# Reading a helical protein surface with a nanobody, one variant at a time

The target is a protein from Alphaproteobacteria containing a DUF6455 domain, a family whose function is not established. The sequence used here may be only one domain of it:

Target sequence: MRWIDRLNERAELMGRMMETIGALNAAPHGMLAASELRLAAHRCLNCRQAEECLSWLDTHAGGADAAPDLCPNAALFADWKTRL

The binder is a nanobody, a single antibody domain of 117 residues that reaches its target mainly through three loops, CDR1, CDR2 and CDR3. It starts as:

Starting nanobody: QVQLQESGGGLVQAGGSLRLSCAASGSIYDDDAIGWYRQAPGKQRELVAVIYGGRTDYADSVKGRFTISRDNAKNTVYLQMDSLRPEDTAVYYCNARSLGFAFKQYWGQGTQVTVSS

The predicted pose of the binder on its target:
């Protein structure tokens, strides 16, 4: 898999995760938010559980309160939601 | 947030060379992906080349002929196109994917490259 293909795949998975768990609208804004989002993006790019992530997302299309434990960004996304 | 401006397109004879430039402004970093896509009339937009974190990827059709490079001091990405062929004729678009904005894509307006036989 080319690096661009991995990048595109992980962009899709991270976006779907944030939407599914209600973190998309909770994502912070401004310069501090960009550094947290960059960290989240790198965690997702380095994640070895993309297949399990996709499967979980497919079975939770109606939504979920939190990301699964397999997600390396679960704690970060939960924290964002507490800031609303 | 990120703005992209292409330049360097034009008309060139087959076998010739062109260098495209993409000037990026706004919050763009070395680990963001910046690259080139092209779209010929009646065809879908396709990847040409991308640079990301010091890595490069090329479409098979341009390997060995095109070279992508980045000047971080100028926030500019270049596409050196050598041994041009008529099938390289297309509008070339600069694209960026920003990790700091959840992989959001940004597109330039495009620059026309025409390779005559």
């Amino acid at each position: 898999m080319r690096w661009i293909d991995r990048l595109n795949e992980r962009a899709e998975l991270m976006g779907r995760m944030m939407e599914t768990i209600g973190a998309l609208n909770a994502a912070p804004h401004g310069m501090l938010a960009a550094s947290e989002l960059r960290l989240a993006a790198h965690r997702c790019l380095n994640c070895r559980q993309a297949e399990e992530c996709l499967s979980w997302l497919d079975t939770h299309a109606g939504g979920a309160d939190a990301a699964p434990d397999l997600c390396p960004n679960a704690a970060l996304f939960a924290d964002w939601k507490t800031r609303l | 947030q990120v703005q992209l401006q292409e330049s360097g397109g034009g008309l060139v004879q087959a076998g010739g060379s062109l260098r495209l430039s993409c000037a990026a402004s706004g919050s763009i970093y070395d680990d963001d992906a910046i690259g080139w896509y092209r779209q010929a009339p009646g065809k879908q937009r396709e990847l040409v080349a991308v640079i990301y974190g010091g890595r490069t990827d090329y479409a098979d059709s341009v390997k060995g002929r095109f070279t992508i490079s980045r000047d971080n001091a100028k926030n500019t990405v270049y596409l050196q196109m050598d041994s041009l062929r008529p099938e390289d004729t297309a509008v070339y678009y600069c694209n960026a994917r920003s990790l700091g904005f959840a992989f959001k894509q940004y597109w330039g307006q495009g620059t026309q490259v025409t390779v005559s036989s």

Numbering simply runs along each chain as shown. Every structure and every outcome below is computed by a structure prediction model; no assay has measured any of this binding.

The site on the target is almost entirely helical. One stretch supplies Trp3, Ile4, Leu7, Asn8, Ala11 and Met14, with Arg2 in a loop beside it. Another supplies Ala34, Leu37, Arg38, Ala41, His42 and Leu45. Much of this surface is greasy, while Arg38 adds a positive charge.

In the starting model, the binder's CDR1 aspartates, Asp31 and Asp32, both form salt bridges with the target's Arg38. CDR2 lies over the target's first few residues. From CDR3, the binder's Leu99 covers the target's Arg38, Ala41 and His42, and Phe103 sits among Leu7, Ala11, Met14, Ala41 and Leu45.

Each variant below is compared with the template, meaning the best design so far. A variant predicted to be better becomes the new template; otherwise the template stays as it was.

## Tyrosine 52 to serine, aspartate 57 to proline

Does changing tyrosine 52 to serine and aspartate 57 to proline, both in CDR2, improve the nanobody's affinity for the target?

No, predicted affinity is steady, and the template stays. Tyr52 rests against the target's Leu7, while Asp57 touches Arg2 and hydrogen-bonds to the backbone of Trp3 and Ile4. Ser52 and Pro57 keep only marginal contacts. Elsewhere, the binder's Leu47 picks up the target's Met1 and Phe103 picks up Arg10, which may offset the loss.

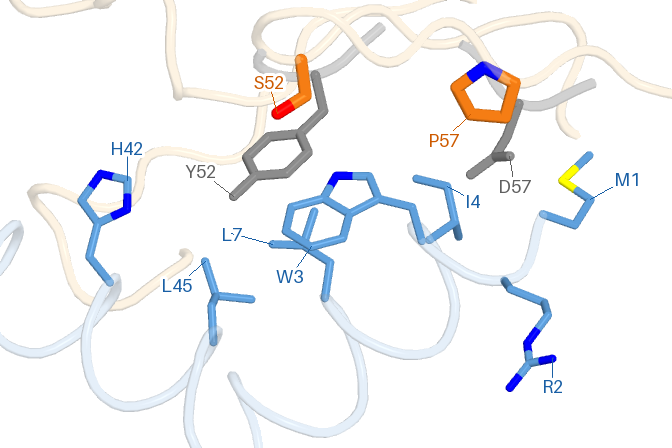
Tyrosine 52 to serine and aspartate 57 to proline, with the old side chains in gray, the new ones in orange, and the target's Met1, Arg2, Trp3, Ile4, Leu7, His42 and Leu45 in blue. Throughout, dashed lines are the polar contacts of just the one model drawn; the discussion ignores those that don't recur across predictions.

## Serine 98 to leucine, leucine 99 to lysine, glycine 100 to arginine, phenylalanine 103 to tryptophan

Could four CDR3 mutations, serine 98 to leucine, leucine 99 to lysine, glycine 100 to arginine and phenylalanine 103 to tryptophan, give the binder a tighter hold on the target?

No, the model expects a looser hold, so the template is kept. Lys99 touches the same target residues as Leu99 did, and Arg100 now lies against the target's Arg38. Trp103 gains a hydrogen bond to the backbone of Ala41 but loses Met14 and Leu45. In CDR1, Tyr29 lets go of Arg38 and Asp31 loses its hydrogen bond to His42. Two new positive charges beside the target's Arg38 probably repel it, though the four mutations cannot be separated.

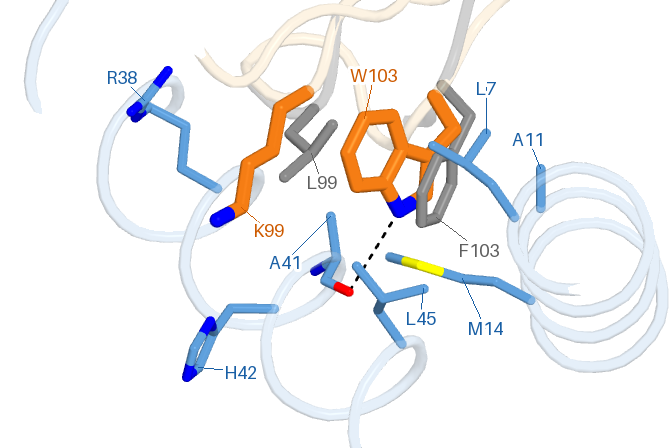
Leucine 99 to lysine and phenylalanine 103 to tryptophan, shown with the target's Leu7, Ala11, Met14, Arg38, Ala41, His42 and Leu45.

## Arginine 55 to phenylalanine, aspartate 57 to tyrosine, tyrosine 58 to glutamine, glycine 100 to leucine

Which direction does binding move when arginine 55 becomes phenylalanine, aspartate 57 tyrosine and tyrosine 58 glutamine in CDR2, along with glycine 100 to leucine in CDR3?

Downward, and by a large margin in the prediction; the template is unchanged. In the template, Arg55 lies against the target's Trp3 and Asp57 holds the backbone beside it. For this variant the model cannot place the binder with confidence, so there are no new contacts to read. Replacing two charged side chains with aromatic ones may disturb this edge, but nothing here singles out a culprit.

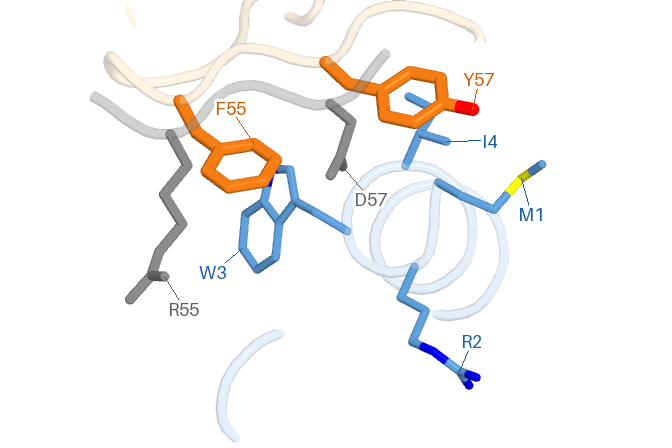
Arginine 55 to phenylalanine and aspartate 57 to tyrosine, shown with the target's Met1, Arg2, Trp3 and Ile4.

## Valine 50 to serine, arginine 97 to methionine

Better, worse or a tie: which tag fits the variant with valine 50 to serine in CDR2 and arginine 97 to methionine in CDR3?

Better, by prediction, and both mutations enter the template. Ser50 still touches the target's Ile4, as Val50 did. Met97 stays against Leu7 but gives up the hydrogen bond that Arg97 made to Asn8. The binder's Phe103 also reaches Arg10. An uncharged, flexible methionine plausibly suits the greasy Leu7 better than arginine does, though the two mutations were made together.

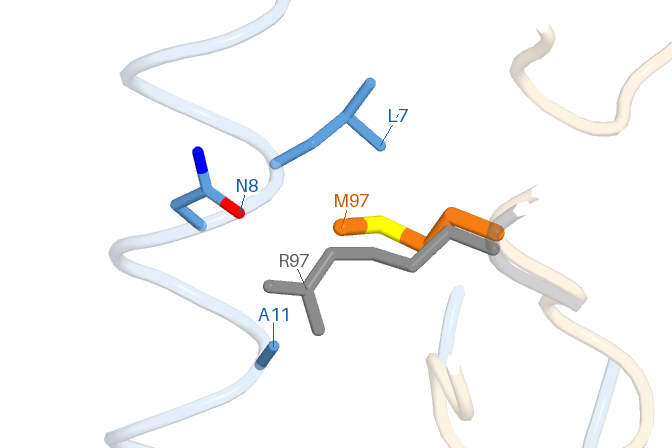
Arginine 97 to methionine, shown with the target's Leu7, Asn8 and Ala11.

## Phenylalanine 101 to glutamate

Set against the template, does the version with phenylalanine 101 to glutamate, in CDR3, have improved binding to the target?

Yes, predicted binding improves, and Glu101 is carried forward. Phe101 only grazes the target's Leu37, and Glu101 makes no lasting contact at all. The gain therefore doesn't come from a new contact at this position. One possible reason is that a charged side chain is more at ease in water than a large aromatic ring with little to cover it. This was a single mutation, so the predicted gain belongs to it.

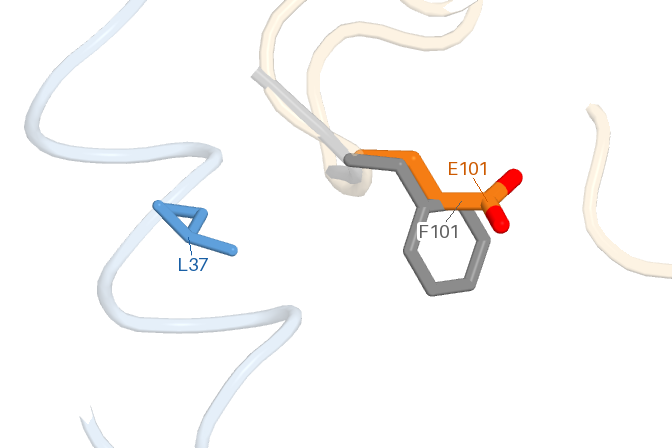
Phenylalanine 101 to glutamate, shown with the target's Leu37.

## Arginine 55 to glycine

Is the nanobody with arginine 55 to glycine, in CDR2, a better binder than the template?

No, it is predicted to be a poorer binder, and Arg55 stays. The arginine lies along the target's Trp3; glycine, with no side chain, leaves only a trace of that contact. The neighboring Asp57 also loses its touch on Ile4. The likely lesson is that something at position 55 should cover the tryptophan.

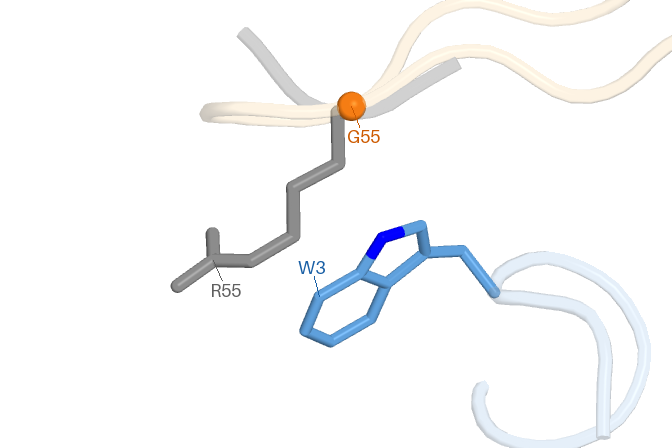
Arginine 55 to glycine, shown with the target's Trp3.

## Tyrosine 29 to serine, glycine 100 to serine, alanine 102 to glycine, lysine 104 to alanine

Would tyrosine 29 to serine in CDR1, together with glycine 100 to serine, alanine 102 to glycine and lysine 104 to alanine in CDR3, improve affinity?

No, the model sees affinity as steady, and none of the four is kept. Ser29 loses Tyr29's contact with the target's Arg38, while Ser100 gains one there. Asp32 loses its salt bridge to Arg38, and both Leu99 and Phe103 leave Leu45. In return, Leu47 reaches Ile4, Met97 reaches Asn8 and Leu99 reaches Leu7. Lys104 has no lasting contact before or after its change. Gains and losses seem to balance.

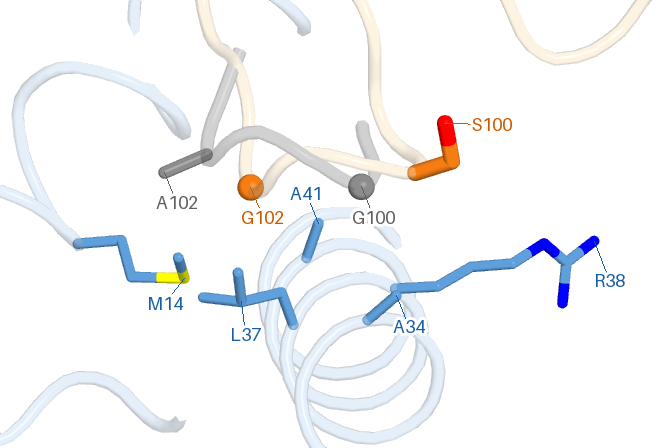
Glycine 100 to serine and alanine 102 to glycine, shown with the target's Met14, Ala34, Leu37, Arg38 and Ala41.

## Alanine 33 to lysine, glycine 100 to aspartate

Could alanine 33 to lysine in CDR1 and glycine 100 to aspartate in CDR3 tighten the binder's grip?

No, the predicted hold stays similar, so the template stands. On paper both positions gain: Lys33 lies against the target's Ile4 and Leu7, where Ala33 made only slight contact, and Asp100 touches Ala34 and forms a salt bridge with Arg38. Perhaps lysine's charge is poorly matched to two greasy neighbors, cancelling any benefit.

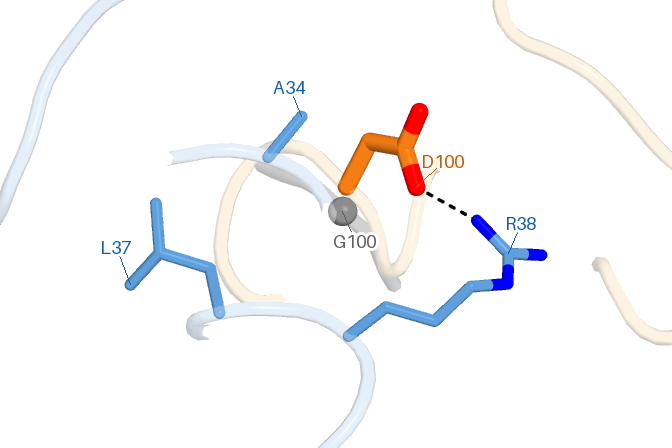
Glycine 100 to aspartate, shown with the target's Ala34, Leu37 and Arg38.

## Alanine 33 to valine, serine 50 to valine, tyrosine 52 to arginine, serine 98 to isoleucine

Which way does binding go with alanine 33 to valine in CDR1, serine 50 back to valine and tyrosine 52 to arginine in CDR2, and serine 98 to isoleucine in CDR3?

Upward, according to the model, and all four mutations join the template. Val33 now rests firmly on the target's Leu7. Val50 covers Trp3 as well as Ile4. Arg52 keeps Tyr52's contact with Trp3 but drops Leu7, and Ile98 still only brushes Arg38. Asp57 loses its hydrogen bonds to the backbone of Trp3 and Ile4, so those bonds are not essential to the predicted gain. Larger greasy side chains at 33 and 50 plausibly help, but the credit is shared among four changes.

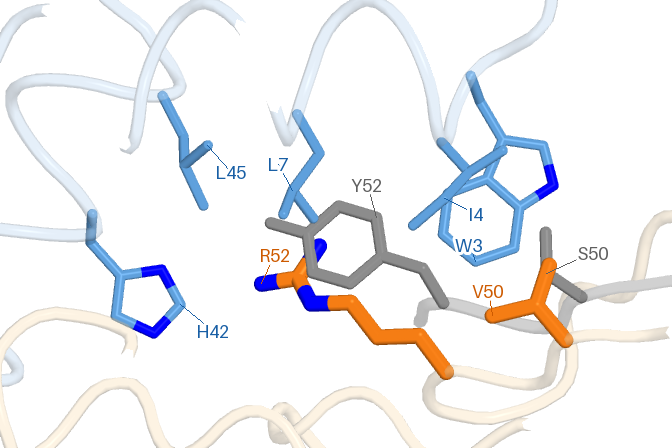
Serine 50 to valine and tyrosine 52 to arginine, shown with the target's Trp3, Ile4, Leu7, His42 and Leu45.

## Aspartate 31 to asparagine, leucine 99 to phenylalanine

How should the variant with aspartate 31 to asparagine in CDR1 and leucine 99 to phenylalanine in CDR3 be tagged: better, worse or a tie?

Worse, and far worse in the prediction; the template keeps Asp31 and Leu99. Asn31 still touches the target's His42, but the salt bridge to Arg38 and the hydrogen bond to His42 are gone. Asp32 loses its salt bridge too. Phe99 spreads further than Leu99, adding Leu7 and Leu45, while Phe103 leaves Leu45. Asparagine has no charge to offer Arg38, which may explain part of the drop.

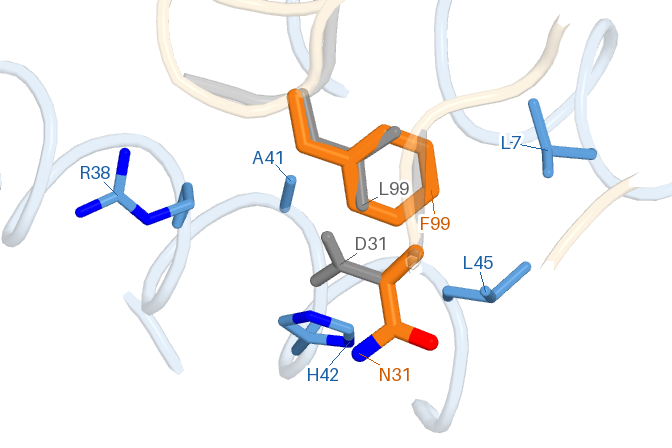
Aspartate 31 to asparagine and leucine 99 to phenylalanine, shown with the target's Leu7, Arg38, Ala41, His42 and Leu45.

## Leucine 99 to tyrosine

With leucine 99 to tyrosine as the only mutation, is binding to the target improved over the template?

No, predicted binding declines sharply, and Leu99 remains. Tyr99 keeps the target's Arg38, Ala41 and His42 and adds Leu7 and Leu45, while Phe103 gives up Leu45. The contact list alone does not explain so large a fall. The larger, more polar tyrosine may simply fit this crowded spot poorly.

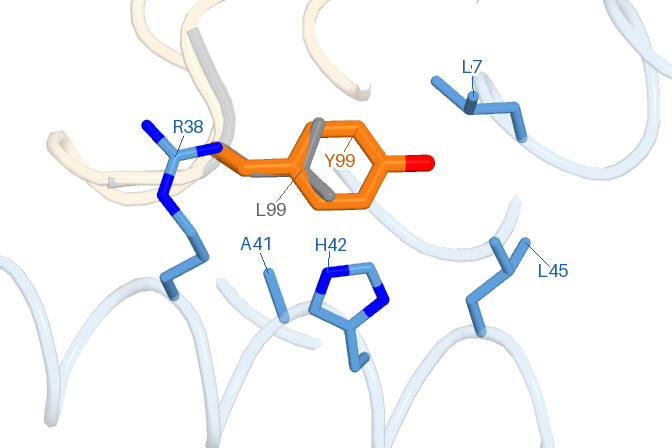
Leucine 99 to tyrosine, shown with the target's Leu7, Arg38, Ala41, His42 and Leu45.

## Aspartate 31 to glutamate, aspartate 32 to tyrosine, arginine 52 to lysine, glycine 100 to threonine

Is the binder better than the template with aspartate 31 to glutamate and aspartate 32 to tyrosine in CDR1, arginine 52 to lysine in CDR2 and glycine 100 to threonine in CDR3?

No, it is a far poorer binder by prediction, and the template holds. Neither Glu31 nor Tyr32 keeps a lasting contact, so both salt bridges to the target's Arg38 vanish, as does the hydrogen bond to His42. Leu99 also leaves Arg38 and Ala41. Lys52 still covers Trp3, and Thr100 touches Arg38. Losing the charge pairing with Arg38 is a reasonable suspect, though four mutations changed at once.

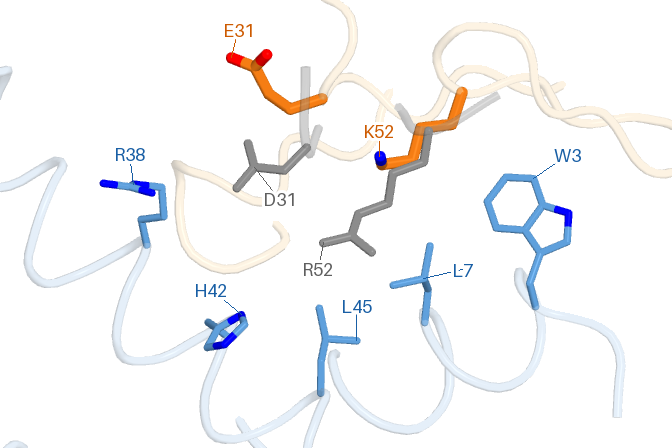
Aspartate 31 to glutamate and arginine 52 to lysine, shown with the target's Trp3, Leu7, Arg38, His42 and Leu45.

## Aspartate 32 to glutamate, valine 50 to alanine, arginine 55 to tryptophan, glycine 100 to asparagine

Does affinity improve with aspartate 32 to glutamate in CDR1, valine 50 to alanine and arginine 55 to tryptophan in CDR2, and glycine 100 to asparagine in CDR3?

No, predicted affinity drops a long way, and nothing is carried forward. Ala50 and Trp55 keep their predecessors' contacts, and Asn100 gains the target's Ala34 and Arg38. But Glu32 loses the salt bridge to Arg38, and Asp31 lets go of His42. Glutamate has the same charge as aspartate but is longer, so length may matter here.

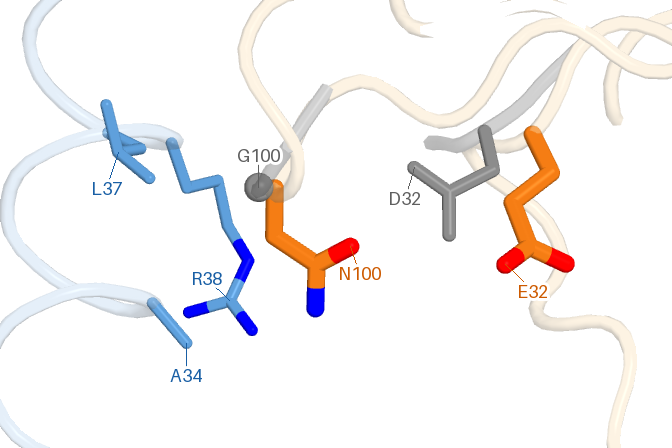
Aspartate 32 to glutamate and glycine 100 to asparagine, shown with the target's Ala34, Leu37 and Arg38.

## Isoleucine 34 to methionine, threonine 56 to isoleucine

Might isoleucine 34 to methionine in CDR1 and threonine 56 to isoleucine in CDR2 give a tighter hold?

No, the hold is predicted to stay similar, and the template is unchanged. Residue 34 has no lasting contact with the target in either form. Residue 56 hydrogen-bonds to the target's Trp3 through its own backbone, and that bond survives the swap. This fits a position where the side chain matters little.

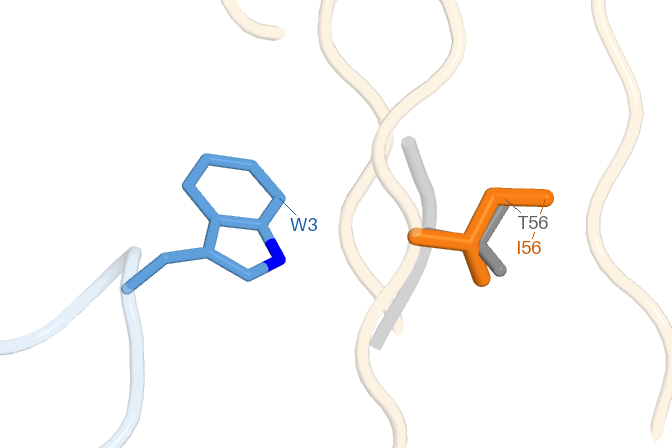
Threonine 56 to isoleucine, shown with the target's Trp3.

## Arginine 55 to asparagine

Which direction does binding move with arginine 55 to asparagine in CDR2?

Nowhere; the prediction stays flat, and Arg55 is retained. Asn55 still lies against the target's Trp3. Unlike glycine, asparagine has a side chain to offer, which probably explains why this smaller residue is tolerated.

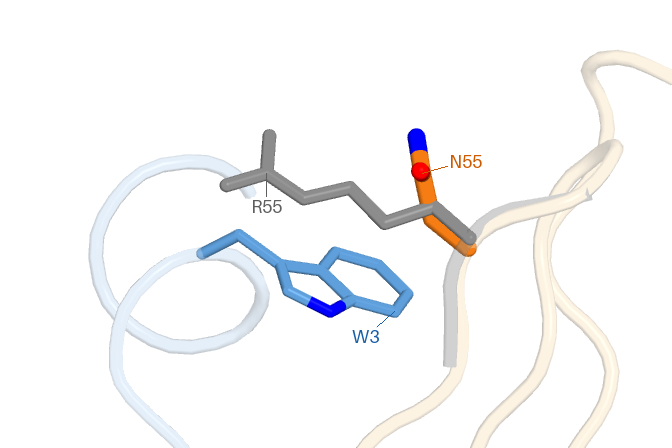
Arginine 55 to asparagine, shown with the target's Trp3.

## Aspartate 32 to glutamate, threonine 56 to isoleucine, tyrosine 58 to tryptophan, glycine 100 to tyrosine

Better, worse or a tie for aspartate 32 to glutamate in CDR1, threonine 56 to isoleucine and tyrosine 58 to tryptophan in CDR2, and glycine 100 to tyrosine in CDR3?

Worse, with a large predicted drop, so the template stays. There are gains: Trp58 forms a backbone hydrogen bond to the target's Arg2, Asp57 regains its bonds to the backbone of Trp3 and Ile4, and Tyr100 covers Ala34 and Arg38. Against them, Glu32 loses the salt bridge to Arg38, and Leu99 leaves both Arg38 and His42. The lost charge pairing may outweigh the gains, but the mutations are not separated.

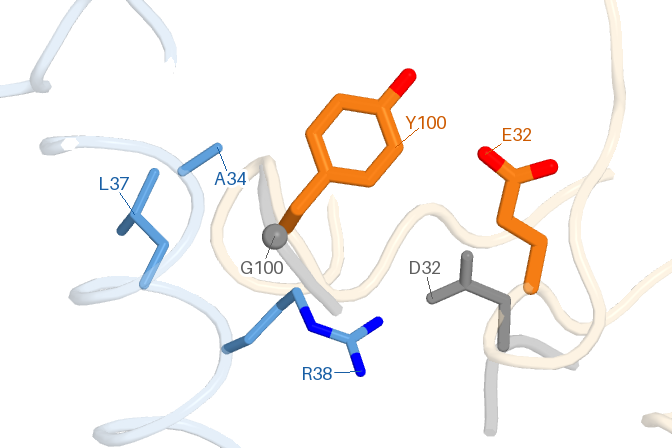
Aspartate 32 to glutamate and glycine 100 to tyrosine, shown with the target's Ala34, Leu37 and Arg38.

## Valine 33 to tyrosine, isoleucine 51 to tyrosine, arginine 55 to isoleucine, glycine 100 to tryptophan

Compared with the template, is binding improved by valine 33 to tyrosine in CDR1, isoleucine 51 to tyrosine and arginine 55 to isoleucine in CDR2, and glycine 100 to tryptophan in CDR3?

No, predicted binding falls heavily, and the template is kept. Val33 rests on the target's Leu7 and Arg55 on Trp3, but the model finds no reliable placement for the variant, so its contacts cannot be compared. Three of the four new side chains are much bulkier, and crowding is a plausible cause.

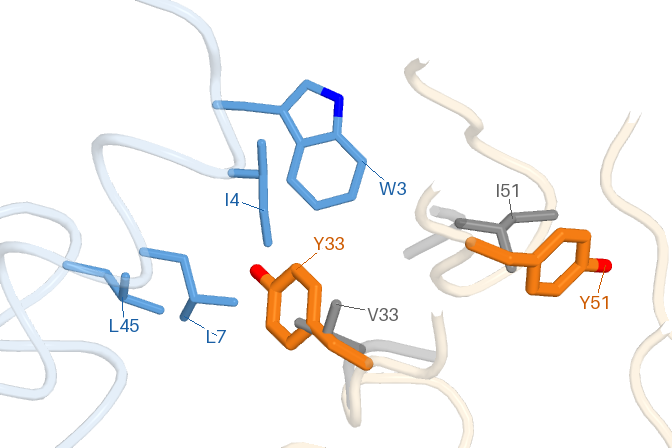
Valine 33 to tyrosine and isoleucine 51 to tyrosine, shown with the target's Trp3, Ile4, Leu7 and Leu45.

## Phenylalanine 103 to leucine

Is the nanobody with phenylalanine 103 to leucine, in CDR3, a better binder than the template?

No, it is predicted to be much poorer, and Phe103 stays. Leu103 keeps the target's Ala11, Met14, Ala41 and Leu45 but loses Leu7, and Val33 loses Leu7 as well. Met97 gains Asn8 and Ala11, and Leu99 gains Leu45, without rescuing the prediction. Leucine is greasy but smaller and not aromatic, so it probably fills this pocket less well.

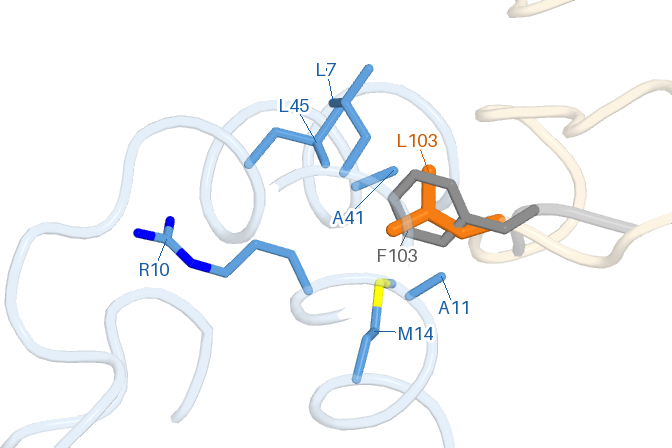
Phenylalanine 103 to leucine, shown with the target's Leu7, Arg10, Ala11, Met14, Ala41 and Leu45.

## The best design

The best design overall is the template left standing after the phenylalanine 103 variant. It differs from the start by alanine 33 to valine, tyrosine 52 to arginine, arginine 97 to methionine, serine 98 to isoleucine and phenylalanine 101 to glutamate; position 50 is valine again. It is predicted to bind far better than the starting nanobody, with a confidently modelled interface.

Final nanobody: QVQLQESGGGLVQAGGSLRLSCAASGSIYDDDVIGWYRQAPGKQRELVAVIRGGRTDYADSVKGRFTISRDNAKNTVYLQMDSLRPEDTAVYYCNAMILGEAFKQYWGQGTQVTVSS

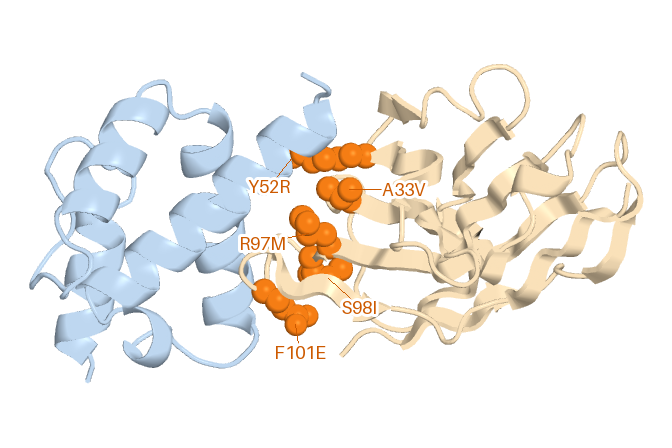
The whole final complex, with the target in pale blue, the binder in pale orange, and the side chains that differ from the start as orange spheres.

## What this target wants from a binder

The predictions favor a greasy CDR3 center. Phenylalanine at 103 fills the space among the target's Leu7, Ala11, Met14, Ala41 and Leu45, and leucine alone is a poor substitute. Position 99 wants leucine; tyrosine alone is much worse despite touching more of the target, so a longer contact list is no guarantee. Methionine at 97 came in with a gain, though never tested alone.

Around the target's Arg38, the predictions favor keeping aspartate at both 31 and 32. Every variant that altered either one fell far behind, even with glutamate, but always alongside other mutations. Adding positive charge nearby, at 99 and 100, also went with a loss.

Over the target's Trp3, position 55 needs a side chain that covers the ring: arginine and asparagine score alike, and glycine is worse. Valine at 33 and 50 and arginine at 52 arrived together in a better design, so their separate worth is unknown. At 56 the backbone makes the bond, and isoleucine seems tolerated.

At 101, glutamate is favored over phenylalanine, a reminder that a residue with little to touch need not be greasy. Glycine at 100 is the cautious choice: no replacement there came with a gain, and the bulky ones all appeared in losing combinations, though none was tested alone.